# Editing a nanobody against a Hyphomicrobiales Transfer Agent protein

A helical surface that mixes greasy and charged side chains poses an awkward chemical problem. A binder gains by shielding the greasy ones from water, but pays for any polar group it buries without a partner. The target here, the Transfer Agent protein from Hyphomicrobiales, offered such a surface.

None of these binders was made or tested, and every structure and binding effect is a prediction. Each step edited the best design so far, called the baseline. Residues are numbered sequentially along each chain, not by an antibody scheme.

Target sequence: MANRLRGEVEAVLDGERRTLCLTLGALAELETALKADDLGALARRFGEGRLKAREAIAVIGAGLRGAGQAVGDDEVAAMRIDGGAAGFVRLVGQLLEATFEGGEA

Starting nanobody: QVQLQESGGGLVQAGGSLRLSCAASGTISGISLTGWYRQAPGKERELVAGIFPGGLALYADSVKSRFTISRDNAKNTVYLQMNSLKPEDTAVYYCAAREEDSRRYGYWGQGTQVTVSS

Predicted structure:
């Protein structure tokens, strides 16, 4: 079960309930992959509507790996979620909010 | 549908303060991000600040530490406290709201003018 106090989010991907968490390792992975100065810059790009699909896939993949699943970003790109592309936007927003837990970006 | 009504704009001297309010009404349950954009003459509209339902705040670098965004859930109202105002802050300020499954802000207020005189 997901624990929002630990920054965990639950989602149904390909019909399976999965936990995602942007751990410190996942965040470091994202900073390198997205060439972001920090997670705050990523959250600001999301808030401006400038987060690209490839970036969303990277965030979700890092979250799945942070929660212990051995999945690659190519697998994530092929996954289905309720609402399709819109569902992925929702999931990214949930992950960012859970990671910061009411803080500032 | 969501309706947004802004208030609190006006004329203020440099160094002064203003507080903008954005009251939301209608079906607000699917809104994930509410924020403030501004547009100065001849410039593109820019995100100034935004706030998630759980309280996570986002700020443009140009206003960080001077502006504070906050929310009163009981009144369905989002505030932008603007301190240490500069002439460069002169713009029309728009409240905007975004559904959780959208990349774009689908709901906008009418805009309120903020003018900072030197």

## Step 1: Ser102→Tyr

The Ser102→Tyr mutant looked like a big setback in the predictions. Ser102, in the binder's CDR3 loop, had only grazed target Val89, and with tyrosine the binder could not be placed reliably. The ring may have been too bulky there.

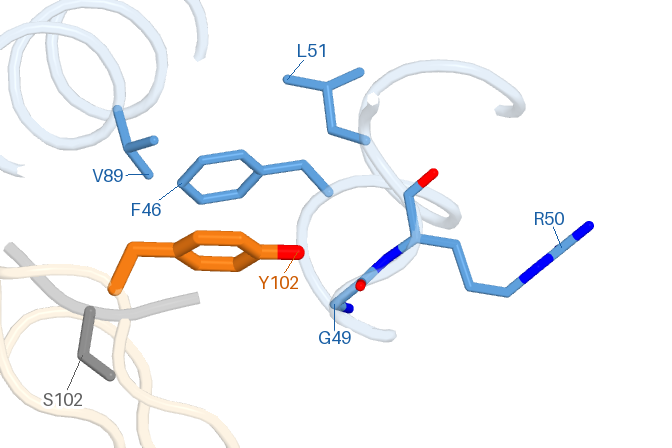
Ser102→Tyr, with the old side chain gray, the new one orange and target residues, including Phe46 and Val89, blue. Dashes in these pictures mark polar contacts in a single prediction; the text follows the consensus of the predictions, so the two can differ.

## Step 2: Gly30→Arg/Glu100→Pro

Predicted affinity after Gly30→Arg/Glu100→Pro stood far below the baseline's. Gly30 in CDR1 had no stable contact, while Glu100 in CDR3 had rested against target Arg90. No dependable complex emerged, and this step could not separate the two edits.

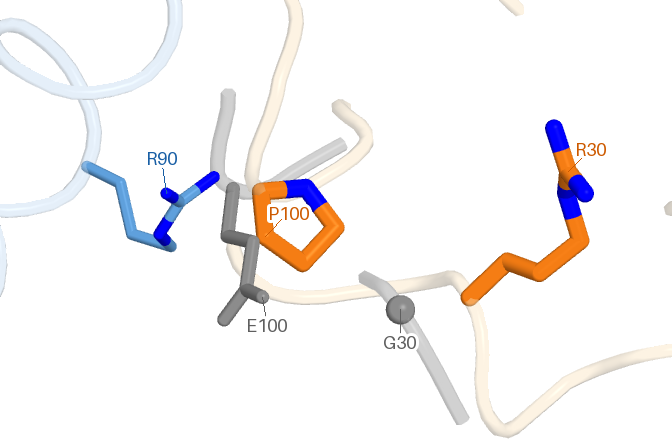
Gly30→Arg/Glu100→Pro laid onto the baseline's pose, with target Arg90.

## Step 3: Leu56→Asp

After Leu56→Asp, the binder was expected to bind far more loosely. Leu56 in CDR2 had lain against target Phe100 and Glu104. Aspartate left the binding position uncertain, plausibly because a negative charge suits neither an aromatic ring nor another acid.

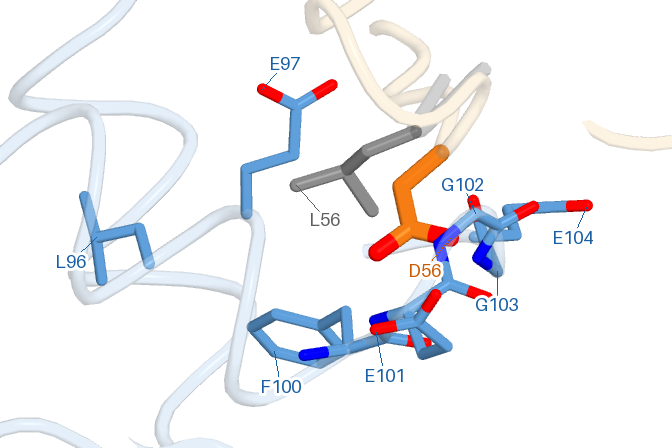
Leu56→Asp laid onto the baseline's pose, with target Leu96, Phe100 and Glu104.

## Step 4: Gly55→Leu/Leu56→Glu

As modelled, Gly55→Leu/Leu56→Glu looked like a major loss. Gly55 in CDR2 had only brushed target Glu97, Gly102 and Gly103, and the variant found no convincing fit. An acid again replaced Leu56, which may have been enough, though bulk at 55 could also have hurt.

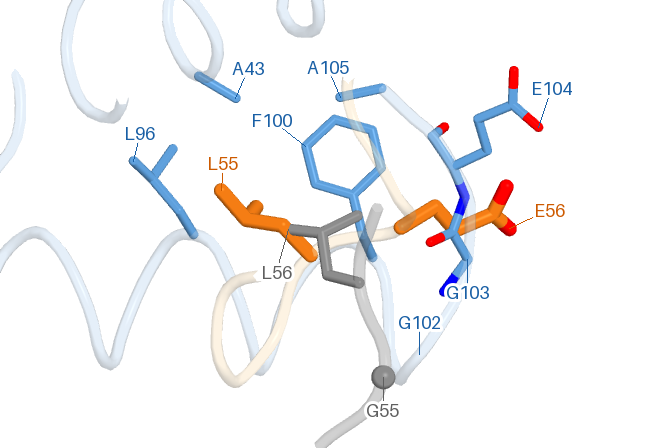
Gly55→Leu/Leu56→Glu laid onto the baseline's pose, with target Phe100, Gly102 and Gly103.

## Step 5: Leu58→Ser

Computed affinity after Leu58→Ser fell far below the baseline's. Leu58 in CDR2 had covered target Ala43, and without it the binder's placement became unreliable. A short, polar serine probably could not replace that hydrophobic contact.

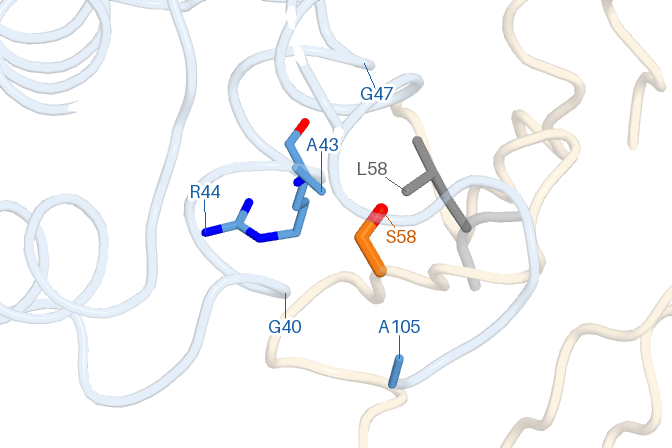
Leu58→Ser with target Ala43, Arg44 and Gly47.

## Step 6: Arg98→Leu

After Arg98→Leu, predicted binding was much weaker. Arg98 in CDR3 had leaned on target Phe46 and hydrogen-bonded to the backbone of Phe46 and Gly47. Leucine's side chain cannot donate hydrogen bonds, which may explain why no clear binding mode remained.

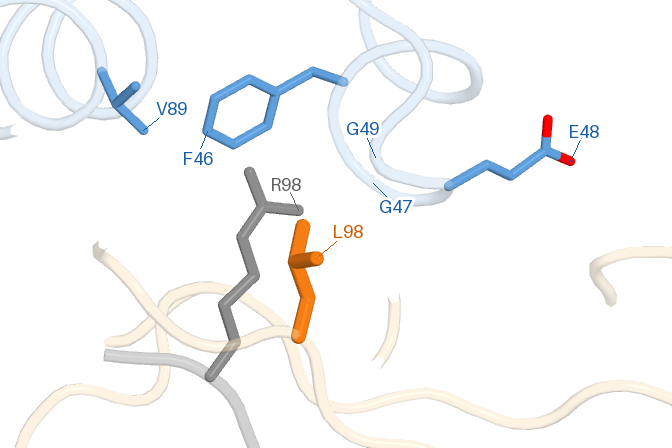
Arg98→Leu with target Phe46 and Gly47.

## Step 7: Gly54→Leu

Honestly, Gly54→Leu looked like a wash in the predictions. This CDR2 position kept its backbone hydrogen bond to target Glu97, and leucine added contact with the same residue. A greasy group presumably had little to offer an acid, and the edit was not kept.

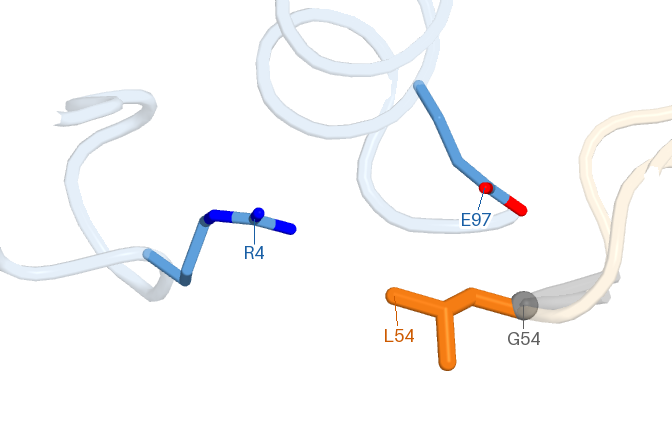
Gly54→Leu with target Arg4 and Glu97.

## Step 8: Leu33→Thr

Modelled affinity after Leu33→Thr stood far below the baseline's. Leu33 in CDR1 had sat against target Gly47, and threonine gave no trustworthy complex. Glycine offers no side chain to meet, so a shorter, more polar residue may have fallen short of the surface.

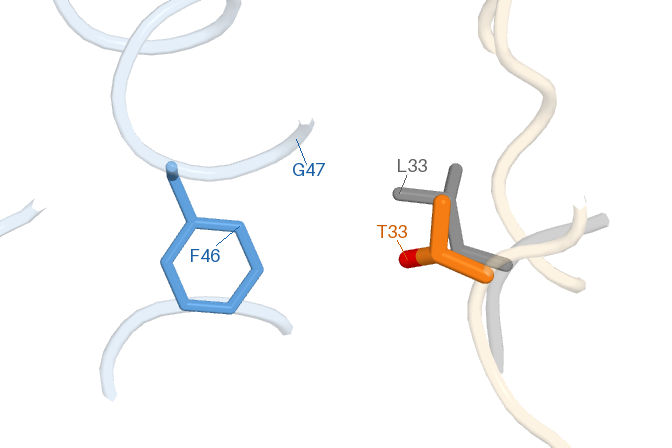
Leu33→Thr with target Phe46 and Gly47.

## Step 9: Arg98→Leu/Glu100→Asp

After Arg98→Leu/Glu100→Asp, the binder was predicted to hold far more loosely. The original residues had engaged target Phe46, Gly47 and Arg90, whereas the variant had no settled position. Arg98→Leu had been very damaging alone, and shortening the acid did not rescue it.

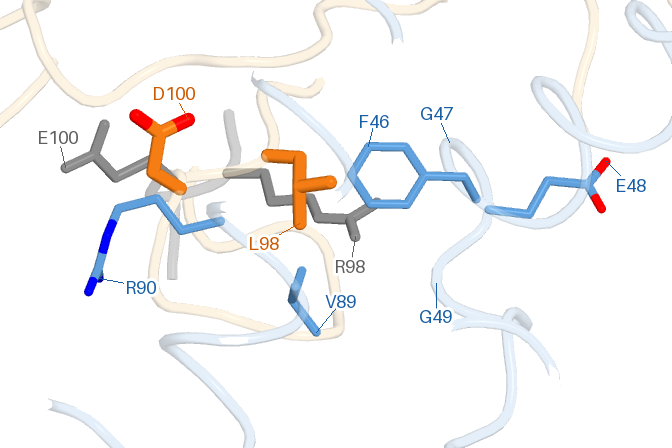
Arg98→Leu/Glu100→Asp with target Phe46, Gly47 and Arg90.

## Step 10: Ala57→Tyr

The Ala57→Tyr mutant looked much worse when modelled. Ala57 in CDR2 had made backbone-to-backbone hydrogen bonds with target Gly103 and Ala105. A large ring might have obstructed that close approach, but the new complex was too uncertain to tell.

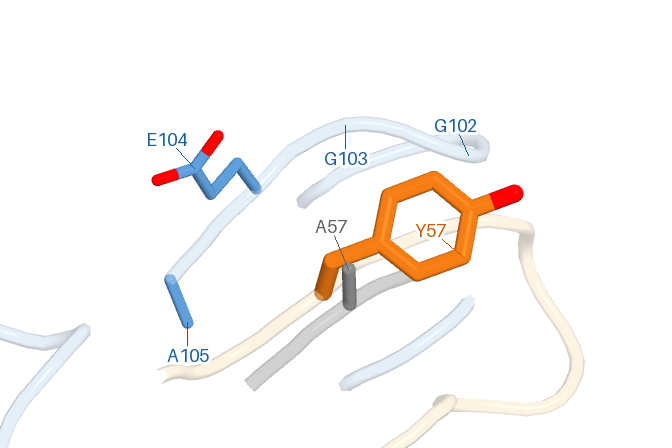
Ala57→Tyr laid onto the baseline's pose, with target Gly102 through Ala105.

## Step 11: Leu58→Phe

Predicted affinity after Leu58→Phe rose above that of the baseline, until then still the starting design. Leucine had contacted target Ala43, and phenylalanine also reached Arg44 and Gly47. Elsewhere, binder Leu33 shifted from target Gly47 to Phe46, and binder Leu56 picked up target Leu96.

Together with the serine result, this suggested that the helix rewards broad hydrophobic cover, which a flat ring can supply over small residues. The variant became the baseline.

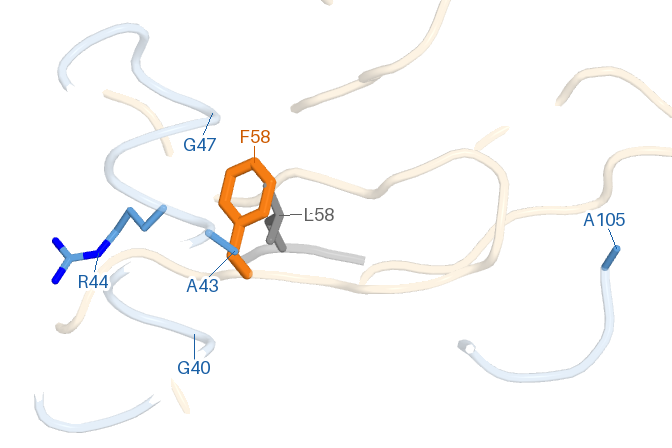
Leu58→Phe with target Ala43, Arg44 and Gly47.

## Step 12: Gly54→Ser

After Gly54→Ser, the binder was expected to bind tighter. Serine kept the backbone hydrogen bond to target Glu97, added one from its side chain, and nestled against target Glu97, Phe100 and Glu101. A backbone bond to target Gly102 was lost.

Since leucine had brought no gain here on the earlier baseline, the hydroxyl probably mattered more than the added bulk. The edit was carried forward.

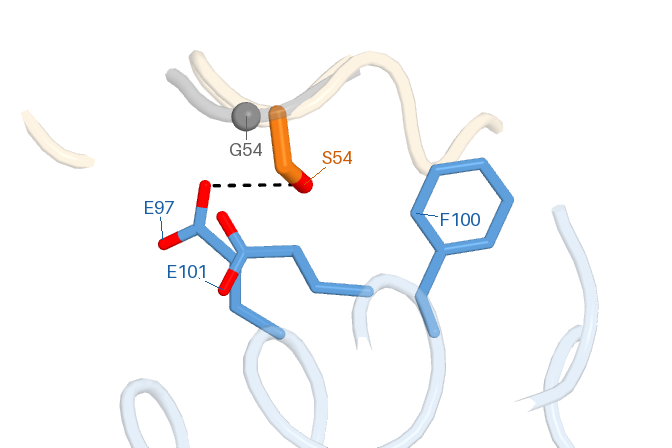
Gly54→Ser with target Glu97, Phe100 and Glu101.

## Step 13: Glu100→Pro

Glu100→Pro looked like a draw in the predictions and was not kept. Proline rested against target Arg90 as glutamate had, so the charge seemed dispensable. That cast suspicion on Gly30→Arg in step 2, although the baseline had since changed.

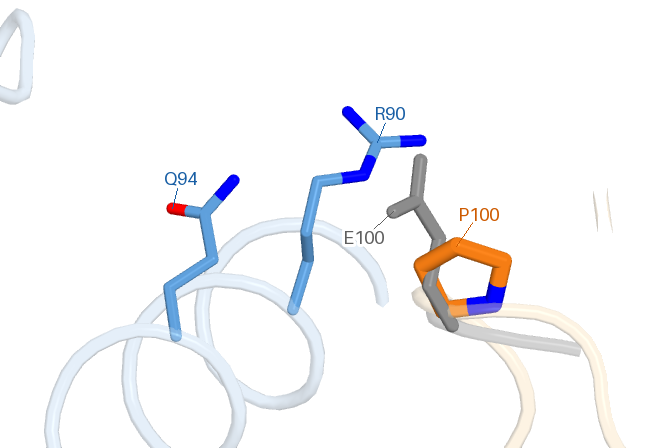
Glu100→Pro with target Arg90 and Gln94.

## Step 14: Leu33→Ile/Pro53→Lys

Computed affinity after Leu33→Ile/Pro53→Lys stood above the baseline's, and both edits were carried forward. Isoleucine kept leucine's contact with target Phe46, while lysine in CDR2, like proline, only skimmed target Glu97. These contacts did not explain the gain, and neither edit could be credited alone.

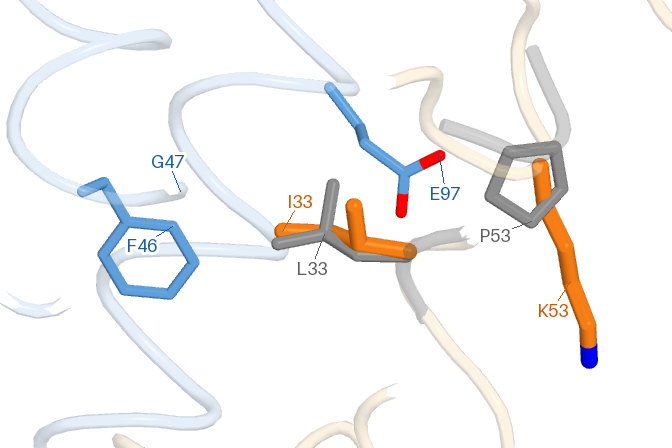
Leu33→Ile/Pro53→Lys with target Phe46, Gly47 and Glu97.

## Step 15: Phe58→Val/Arg98→Val

After Phe58→Val/Arg98→Val, modelled binding was far looser. The edits removed both the ring covering target Ala43, Arg44 and Gly47 and the hydrogen-bond donor to the target backbone at Phe46 and Gly47. Either loss might explain why the binder could no longer be placed with confidence.

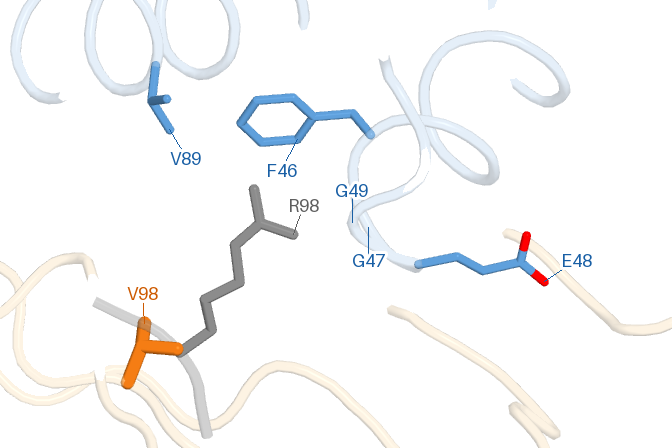
Arg98→Val laid onto the baseline's pose, with target Phe46 and Gly47.

## Step 16: Asp101→Glu/Tyr105→Phe

The Asp101→Glu/Tyr105→Phe mutant looked about even in the predictions, so the baseline stayed. In CDR3, the longer Glu101 turned a glancing contact with target Arg90 into a salt bridge, and binder Glu100 gained a hydrogen bond to target Gln94. Binder Phe105, however, lost tyrosine's hydrogen bond to the target Gly47 backbone and most of that contact. Gains and losses may have cancelled.

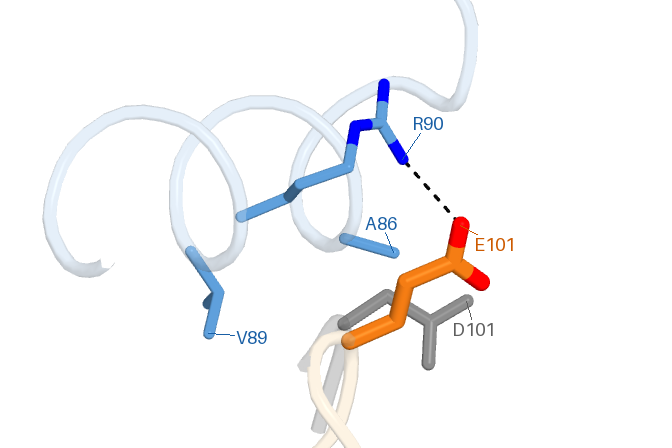
Asp101→Glu with target Ala86, Val89 and Arg90.

## Step 17: Lys53→Asn/Leu56→Tyr

Predicted affinity after Lys53→Asn/Leu56→Tyr stood below the baseline's. Asn53 gained a backbone hydrogen bond to target Glu97. Tyr56 bonded to the target Gly40 backbone and still met Ala43 and Phe100, but lost leucine's contacts with Leu39 and Leu96.

Nearby, binder Phe52 gained target Ala43 and Phe100, while binder Ser54 and Phe58 lost their packing against target Glu97 and Ala43, respectively. The new bonds perhaps failed to repay a disturbed hydrophobic fit, though neither edit was tried alone.

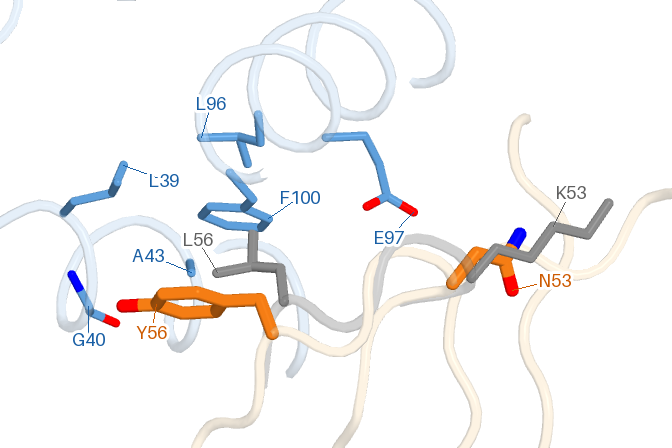
Lys53→Asn/Leu56→Tyr with target Leu39, Gly40, Leu96 and Glu97.

## Step 18: Ile33→Val/Leu56→Ala

After Ile33→Val/Leu56→Ala, the binder was predicted to bind far more loosely. Valine lost steady contact with target Phe46, and alanine kept target Phe100 but gave up Leu39, Ala43 and Leu96. Both were still nonpolar, suggesting that reach mattered at one or both positions.

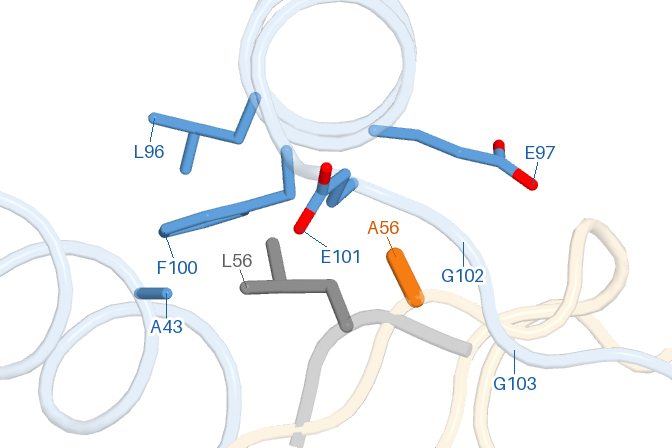
Leu56→Ala with target Ala43, Leu96 and Phe100.

## What this target wants from a binder

The best design carried Leu33→Ile/Pro53→Lys/Gly54→Ser/Leu58→Phe. It was predicted to bind far better than the start, with a confidently modelled interface.

Final sequence: QVQLQESGGGLVQAGGSLRLSCAASGTISGISITGWYRQAPGKERELVAGIFKSGLAFYADSVKSRFTISRDNAKNTVYLQMNSLKPEDTAVYYCAAREEDSRRYGYWGQGTQVTVSS

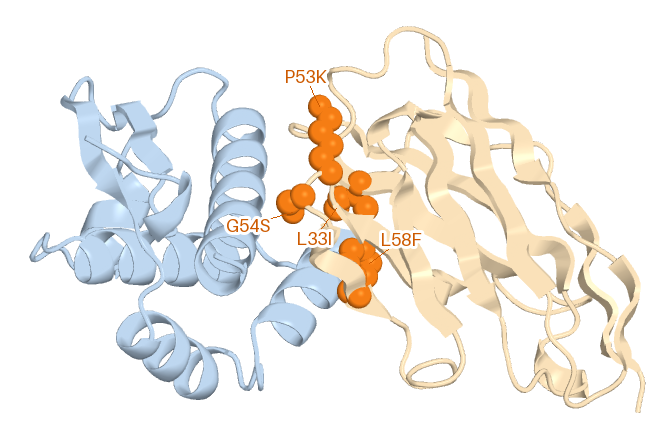
The final complex, with the target pale blue, the binder pale orange and side chains that differ from the start as orange spheres.

The predictions favored hydrophobic side chains long enough to reach the helices: phenylalanine at binder position 58 over target Ala43, Arg44 and Gly47, leucine at 56 among target Leu39, Ala43, Leu96 and Phe100, and isoleucine or leucine at 33 against target Phe46.

Around these, they favored hydrogen-bond donors, with serine at binder position 54 for target Glu97 and arginine at 98 for the target backbone at Phe46 and Gly47. Binder Tyr105 also bonded to that backbone, though its contribution, like that of Lys53, was never isolated. Binder position 100 tolerated proline.

In the binder, the predictions argued against acids at 56, shorter side chains at 33, 56 or 58, aliphatic replacements for Arg98, and bulky tyrosine at 57 or 102. Extra polar contacts brought no net predicted gain in the variants that also gave up existing packing.